The binder covered a patch of a Pseudomonadota ferredoxin, a small iron-sulfur electron carrier. The patch ran from a helix bearing leucines and arginines, across a loop rich in glycine and cysteine, to a rim of mixed polar and aromatic side chains.

Target: MIQVTFITNGGKTVQAPPDSNLLRVSLREHGGIPFKCGGGLCGTCKCKVEQGRENTDAVKAKEKRHLSAEELEAGYRMACQTFVKGDVSVSW

Starting 66-residue minibinder: SDENPNEKSEIPGLDPVDWFMVKRHIRIGKRMGHSVDEIRDAIAEVGRFPKEIMNHIAALVERMPP

Computed backbone of the complex, before any changes:
Amino acid sequence: MIQVTFITNGGKTVQAPPDSNLLRVSLREHGGIPFKCGGGLCGTCKCKVEQGRENTDAVKAKEKRHLSAEELEAGYRMACQTFVKGDVSVSW
Amino acid sequence: SDENPNEKSEIPGLDPVDWFMVKRHIRIGKRMGHSVDEIRDAIAEVGRFPKEIMNHIAALVERMPP
Repeated sequence: MIQVTFITNGGKTVQAPPDSNLLRVSLREHGGIPFKCGGGLCGTCKCKVEQGRENTDAVKAKEKRHLSAEELEAGYRMACQTFVKGDVSVSW
Repeated sequence: SDENPNEKSEIPGLDPVDWFMVKRHIRIGKRMGHSVDEIRDAIAEVGRFPKEIMNHIAALVERMPP
């Protein structure tokens, strides 16, 4: 199990299987990441990985449609496109 | 009609969270003008669903209205 911390939701910390989709963890565990489409179309599920960026999968082409190079460098990801292999903390 | 995240899936083996997300992805994708193929492939890319479930989802993408 890995830990996901939702900083913007009072630091709520949950456990999830390794290689879980970040947005789906948030939905199942009431993490609070905002979303609209859940599929990379609208950009609403933007979050910042504050800790544990090395534990996220590679940035996908769809994310570059909604995130600038500056945002990507700062650690922003689309939660619906992000899989986590280890502990992370996120804000939004 | 409004989506209910606790609604049981019409696709056997798909939990309610995934059912809610799949339906939402299809509706919004169609409203934005994406093709059936684009929506199906996008769901397959991040869903990691078993083949049988993905076959049912693909059929849903074809028939579901925006």

The binder's first helix lay along the target's helix and cysteine-rich loop, while its second helix and the following loop met the rim. All structures and binding effects here were computed, and none was tested experimentally.

The first round tried Arg48→Asp in that binder loop, where the arginine formed a salt bridge with target Asp19 and lay against Phe83. The mutation seemed unfavorable to predicted binding. The complex could not be placed reliably, but an acid facing Asp19 would plausibly turn attraction into repulsion. The starting sequence remained the working design.

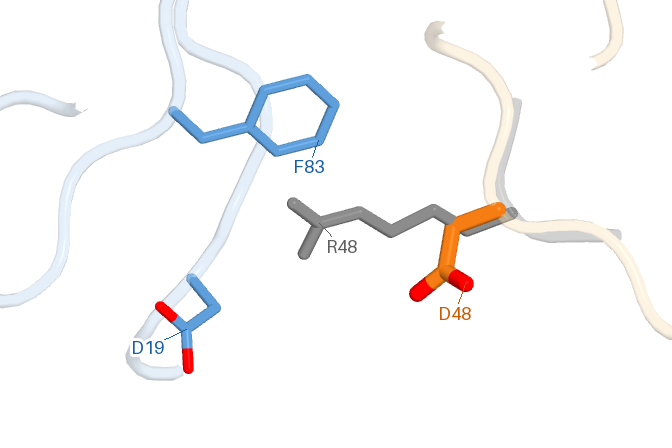
Arg48→Asp, with the old side chain in gray, the new one in orange, and target Asp19 and Phe83 in blue. Dashes in these pictures mark polar contacts in a single prediction; the text follows the consensus of the predictions, so the two can differ.

Next came Val17→Ala with Asp18→Val in the first helix. Val17 touched target Leu27 and Arg28, and Asp18 paired with target Arg24 and Arg28. Modeled binding was far weaker, and the pair was dropped. No dependable arrangement emerged, and lost packing, lost charge or both could have been responsible.

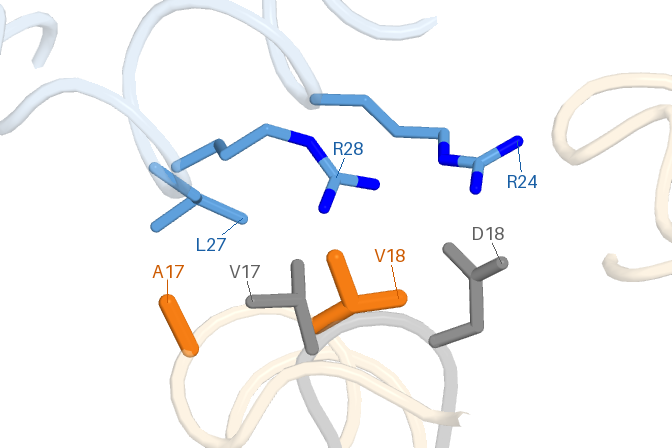
Val17→Ala and Asp18→Val beside target Arg24, Leu27 and Arg28.

Met32→Leu changed a side chain resting on target Leu41. Binding was expected to stay level with the working design, which kept methionine. Leucine only grazed Leu41, suggesting that close packing there mattered little.

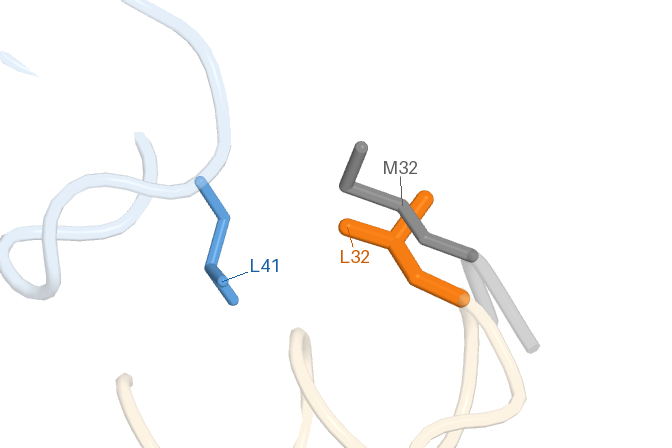
Met32→Leu beside target Leu41.

Met32→Phe and Arg48→Val together altered the binder's contacts with target Leu41 and with Asp19 and Phe83, respectively. The variant was predicted to lose much affinity and was set aside. It gave no trustworthy complex. Losing the arginine was a plausible cause, given the first round, but the bulky phenylalanine could also have contributed.

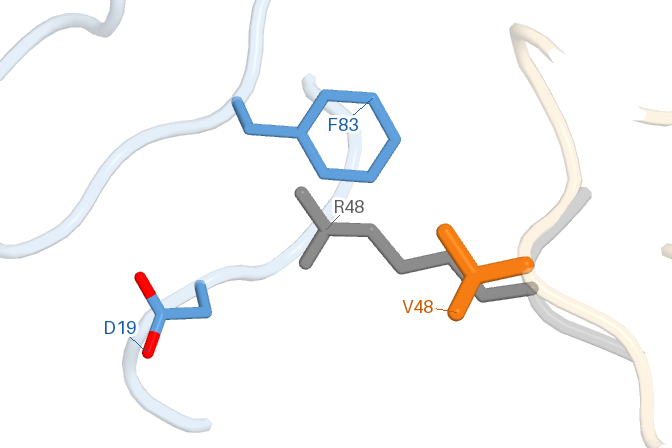
Arg48→Val near target Asp19 and Phe83.

Gly47→Lys added a side chain where the binder's backbone hydrogen-bonded to target Arg24. For computed binding, this was strongly detrimental, and glycine stayed. The binding geometry was uncertain. Lysine may have strained the turn out of the second helix, or brought positive charge too near that arginine.

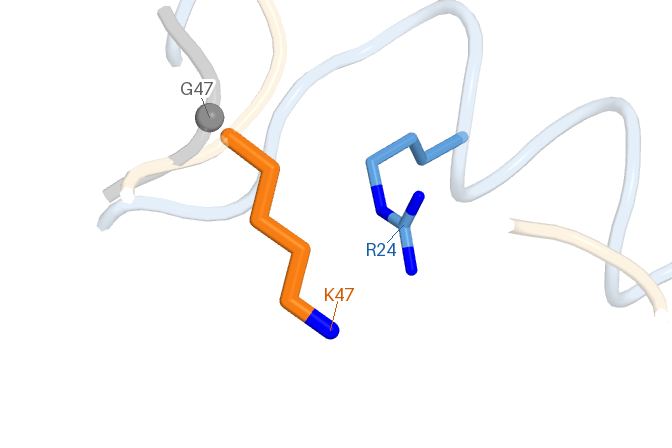
Gly47→Lys beside target Arg24.

Ala42→Ile enlarged a second-helix residue that just brushed target Lys62. It yielded a looser binder in the model and was not kept. Isoleucine reached target Gly39 and Leu41, and binder His25 gained a hydrogen bond to the Cys37 backbone. However, binder Val46 left target Phe83 and Arg48 lost its bridge to Asp19, so the bulk perhaps levered that end away.

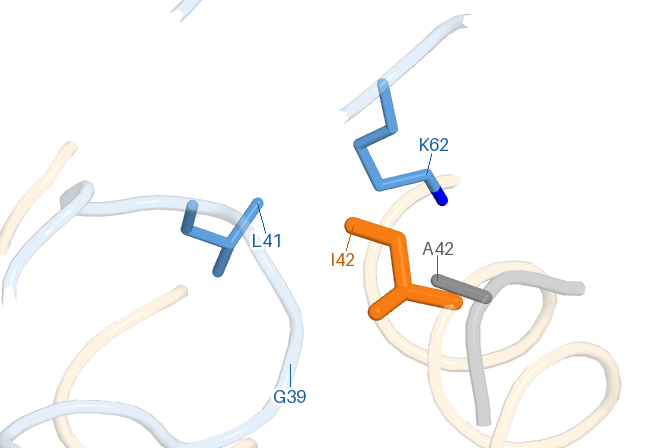
Ala42→Ile among target Gly39, Leu41 and Lys62.

Asp18→Gln removed the charge that paired with target Arg24 and Arg28. This appeared unfavorable to modeled binding, so aspartate remained. Glutamine merely leaned on target Arg24, binder Met21 shifted toward that arginine from Phe35 and Gly38, and binder Val46 lost its backbone bond to it. A neutral amide was probably a poor substitute for an acid at so basic a spot.

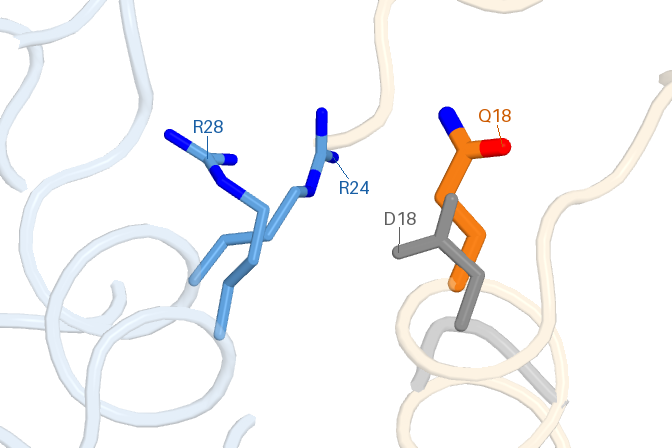
Asp18→Gln facing target Arg24 and Arg28.

Val17→Glu put an acid where valine had nestled against target Leu27 and Arg28. Predicted binding was much weaker, and valine was retained. There was no reliable complex to inspect, but this position likely needed to cover the leucine and the arginine's hydrocarbon stem, where burying a carboxylate would be costly.

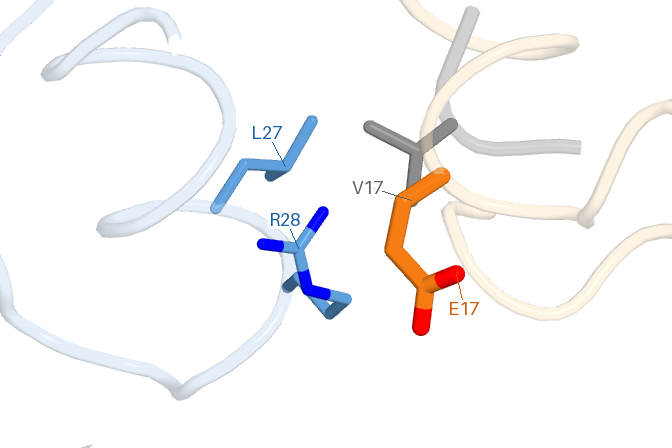
Val17→Glu beside target Leu27 and Arg28.

Val36→Asp changed a second-helix residue with no lasting target contact. Binding was expected to hold level, and the mutation was not carried forward. Aspartate found no steady partner either, which probably explained the indifference.

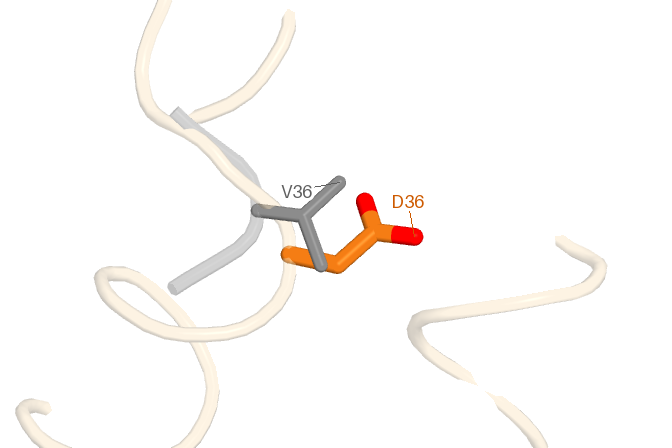
Val36→Asp, with no target residue near enough to draw.

His25→Ile replaced a first-helix residue lying against target Gly39. The variant was predicted to gain affinity and became the working design. Isoleucine covered both Gly38 and Gly39, while binder Met32 reached target Cys42 and binder Ala42 reached Leu41. Binder Met21 traded target Leu27, Phe35 and Gly38 for Arg24. Glycines leave their backbone exposed, and an aliphatic side chain may have fitted that surface better than a polar ring.

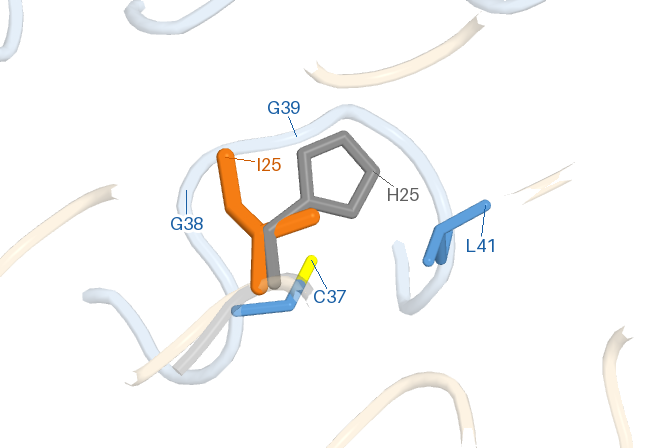
His25→Ile against target Cys37, Gly38, Gly39 and Leu41.

Glu45→Asp shortened the second-helix acid that paired with target Lys62. As far as predicted binding went, it was neutral, and glutamate stayed. The salt bridge survived, and added contacts from binder Ala42 to target Gly39 and from Val46 to Cys80 brought no evident benefit.

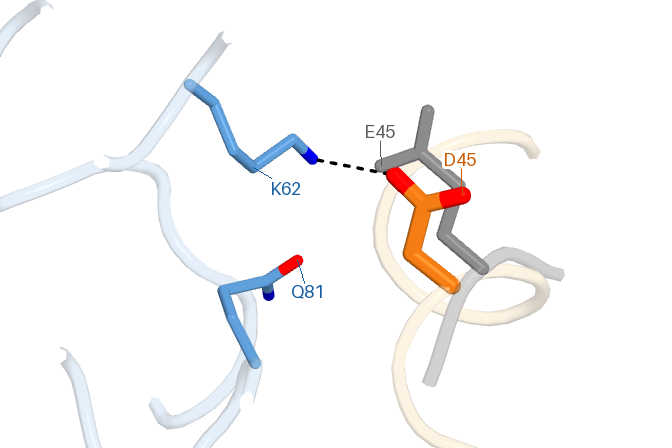
Glu45→Asp near target Lys62 and Gln81.

Ile28→Thr and Glu45→Ser came together. The isoleucine had touched target Lys36 and Cys37, and the glutamate had bridged to Lys62. The pair yielded a tighter binder in the model, and both joined the working design. Threonine kept only Cys37, while serine hydrogen-bonded to target Gln81. Binder Met21 picked up target Leu23, Leu27 and Gly38, although Gly47 lost its bond to target Arg24 and Arg48 left Phe83. Smaller side chains may have let the helices settle differently, but neither mutation could be credited alone.

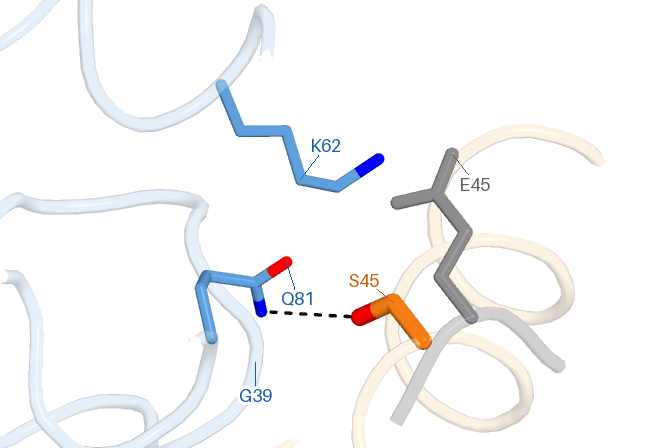
Glu45→Ser with target Gly39, Lys62 and Gln81.

Val17→Ile added one carbon to the residue lying on target Leu27 and Arg28. It appeared favorable to computed binding and was adopted. Isoleucine kept both partners, binder Asp15 gained a salt bridge to target Arg24, Asp18 pressed against that arginine, and binder Phe20 reached Leu27. In exchange, Asp18 lost its bridge to target Arg28, Met21 left Gly38, and Val46 lost its bond to target Arg24. The extra carbon probably filled this nonpolar spot more completely.

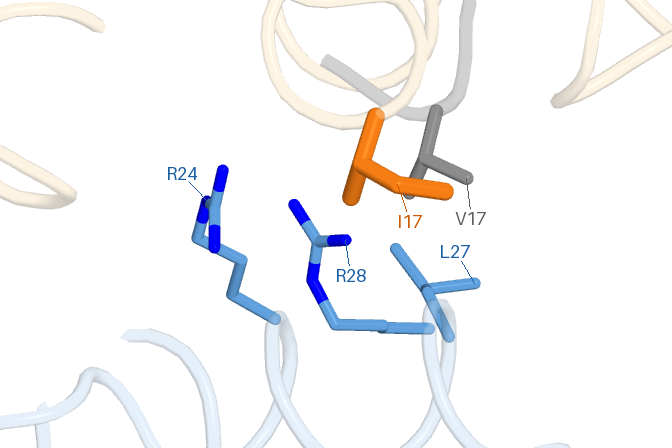
Val17→Ile beside target Arg24, Leu27 and Arg28.

Arg24→Val shortened the binder's own Arg24, which stretched over target Phe35, Lys36 and Cys37 and hydrogen-bonded to the Lys36 backbone. Modeled binding was weaker, so arginine remained. Valine reached only Phe35. Binder Thr28 took up a bond to the Lys36 backbone, but the contacts gained in the preceding round disappeared. Arginine's reach along the loop seemed hard to replace.

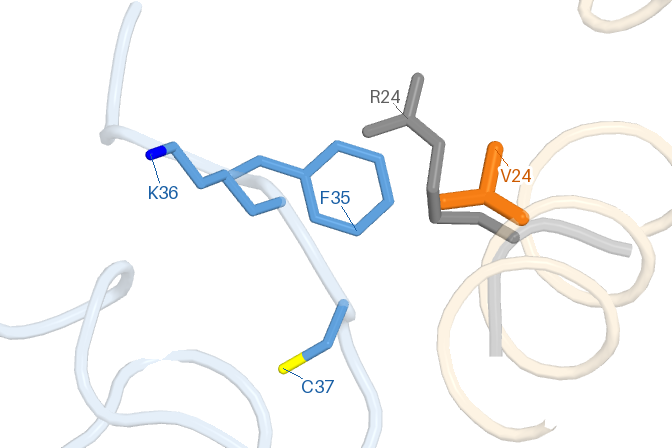
Binder Arg24→Val beside target Phe35, Lys36 and Cys37.

Asp15→Glu was combined with Phe20→Tyr. The aspartate had bridged target Arg24 and Arg28, and the phenylalanine had touched Leu27 and Phe35. Binding was expected to match the working design, and neither mutation was kept. Tyrosine preserved the ring's contacts, whereas glutamate only skimmed target Arg24 and binder Asp18 eased off it. Either the Asp15 bridges were dispensable or tyrosine offset their loss.

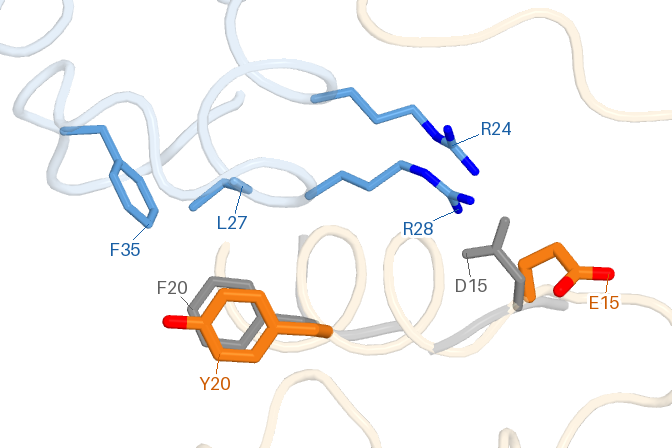
Phe20→Tyr and Asp15→Glu with target Arg24, Leu27, Arg28 and Phe35.

Ile17→Tyr placed an aromatic ring where isoleucine met target Leu27 and Arg28. The variant was predicted to lose affinity and was discarded. Tyrosine kept both partners and hydrogen-bonded to target His30, and new backbone bonds appeared elsewhere. Yet the Asp15 bridge and Asp18 packing at target Arg24 were lost, and binder Ser45 left Lys62. The ring may have been too large, though the contacts alone did not settle this.

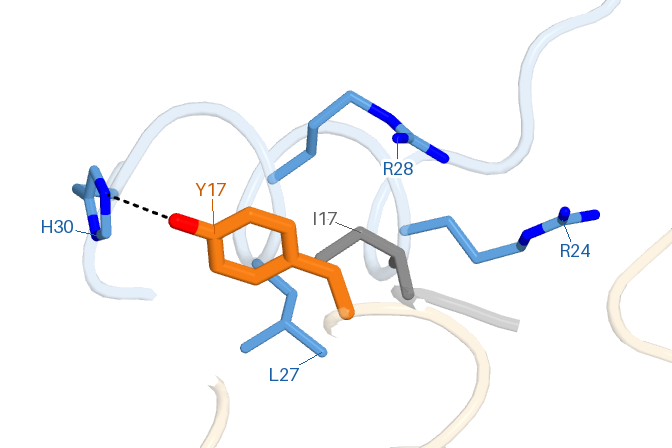
Ile17→Tyr among target Arg24, Leu27, Arg28 and His30.

Asn6→Glu altered a binder loop residue that had no consistent contact with the target. It yielded an equivalent binder in the model and was not adopted. Glutamate also stayed unengaged, presumably too far away to matter.

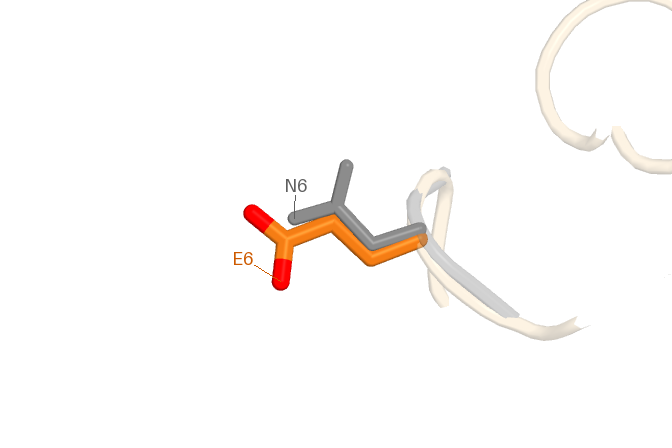
Asn6→Glu, with no target residue within drawing distance.

The best design overall carried Val17→Ile, His25→Ile, Ile28→Thr and Glu45→Ser. It was predicted to bind far better than the start, with a confidently modeled interface.

Final sequence: SDENPNEKSEIPGLDPIDWFMVKRIIRTGKRMGHSVDEIRDAIASVGRFPKEIMNHIAALVERMPP

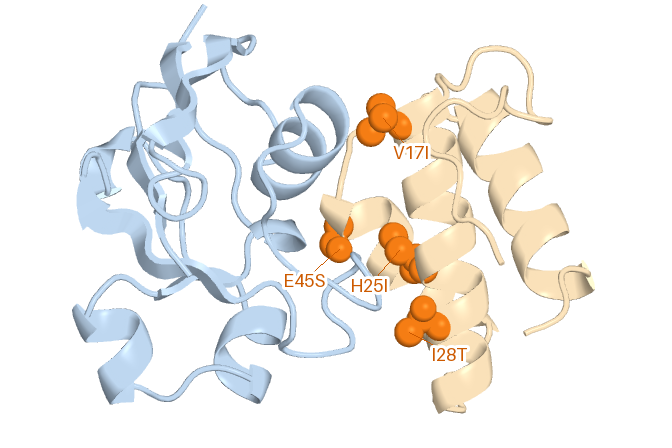
The final complex, with the target pale blue, the binder pale orange, and side chains that differ from the start as orange spheres.

The predictions favored an interface carried mainly by the binder's first helix. Against the target's helix, they preferred a medium-sized aliphatic residue at binder position 17, ideally isoleucine rather than an acid or a large ring, next to an acid at 18 for target Arg24. An aromatic at 20 and Met21 accompanied these on target Leu27. Along the cysteine-rich loop, they favored a long arginine at binder position 24 and isoleucine at 25 over the glycines. Small hydroxyl residues at binder positions 28 and 45 were favored as a pair.

The models argued against bulk at binder position 42 and against replacing Gly47 or Arg48, although those two were probed only in the starting design and were not among the final contacts. Mutations away from the interface, at binder positions 6 and 36, made no appreciable predicted difference.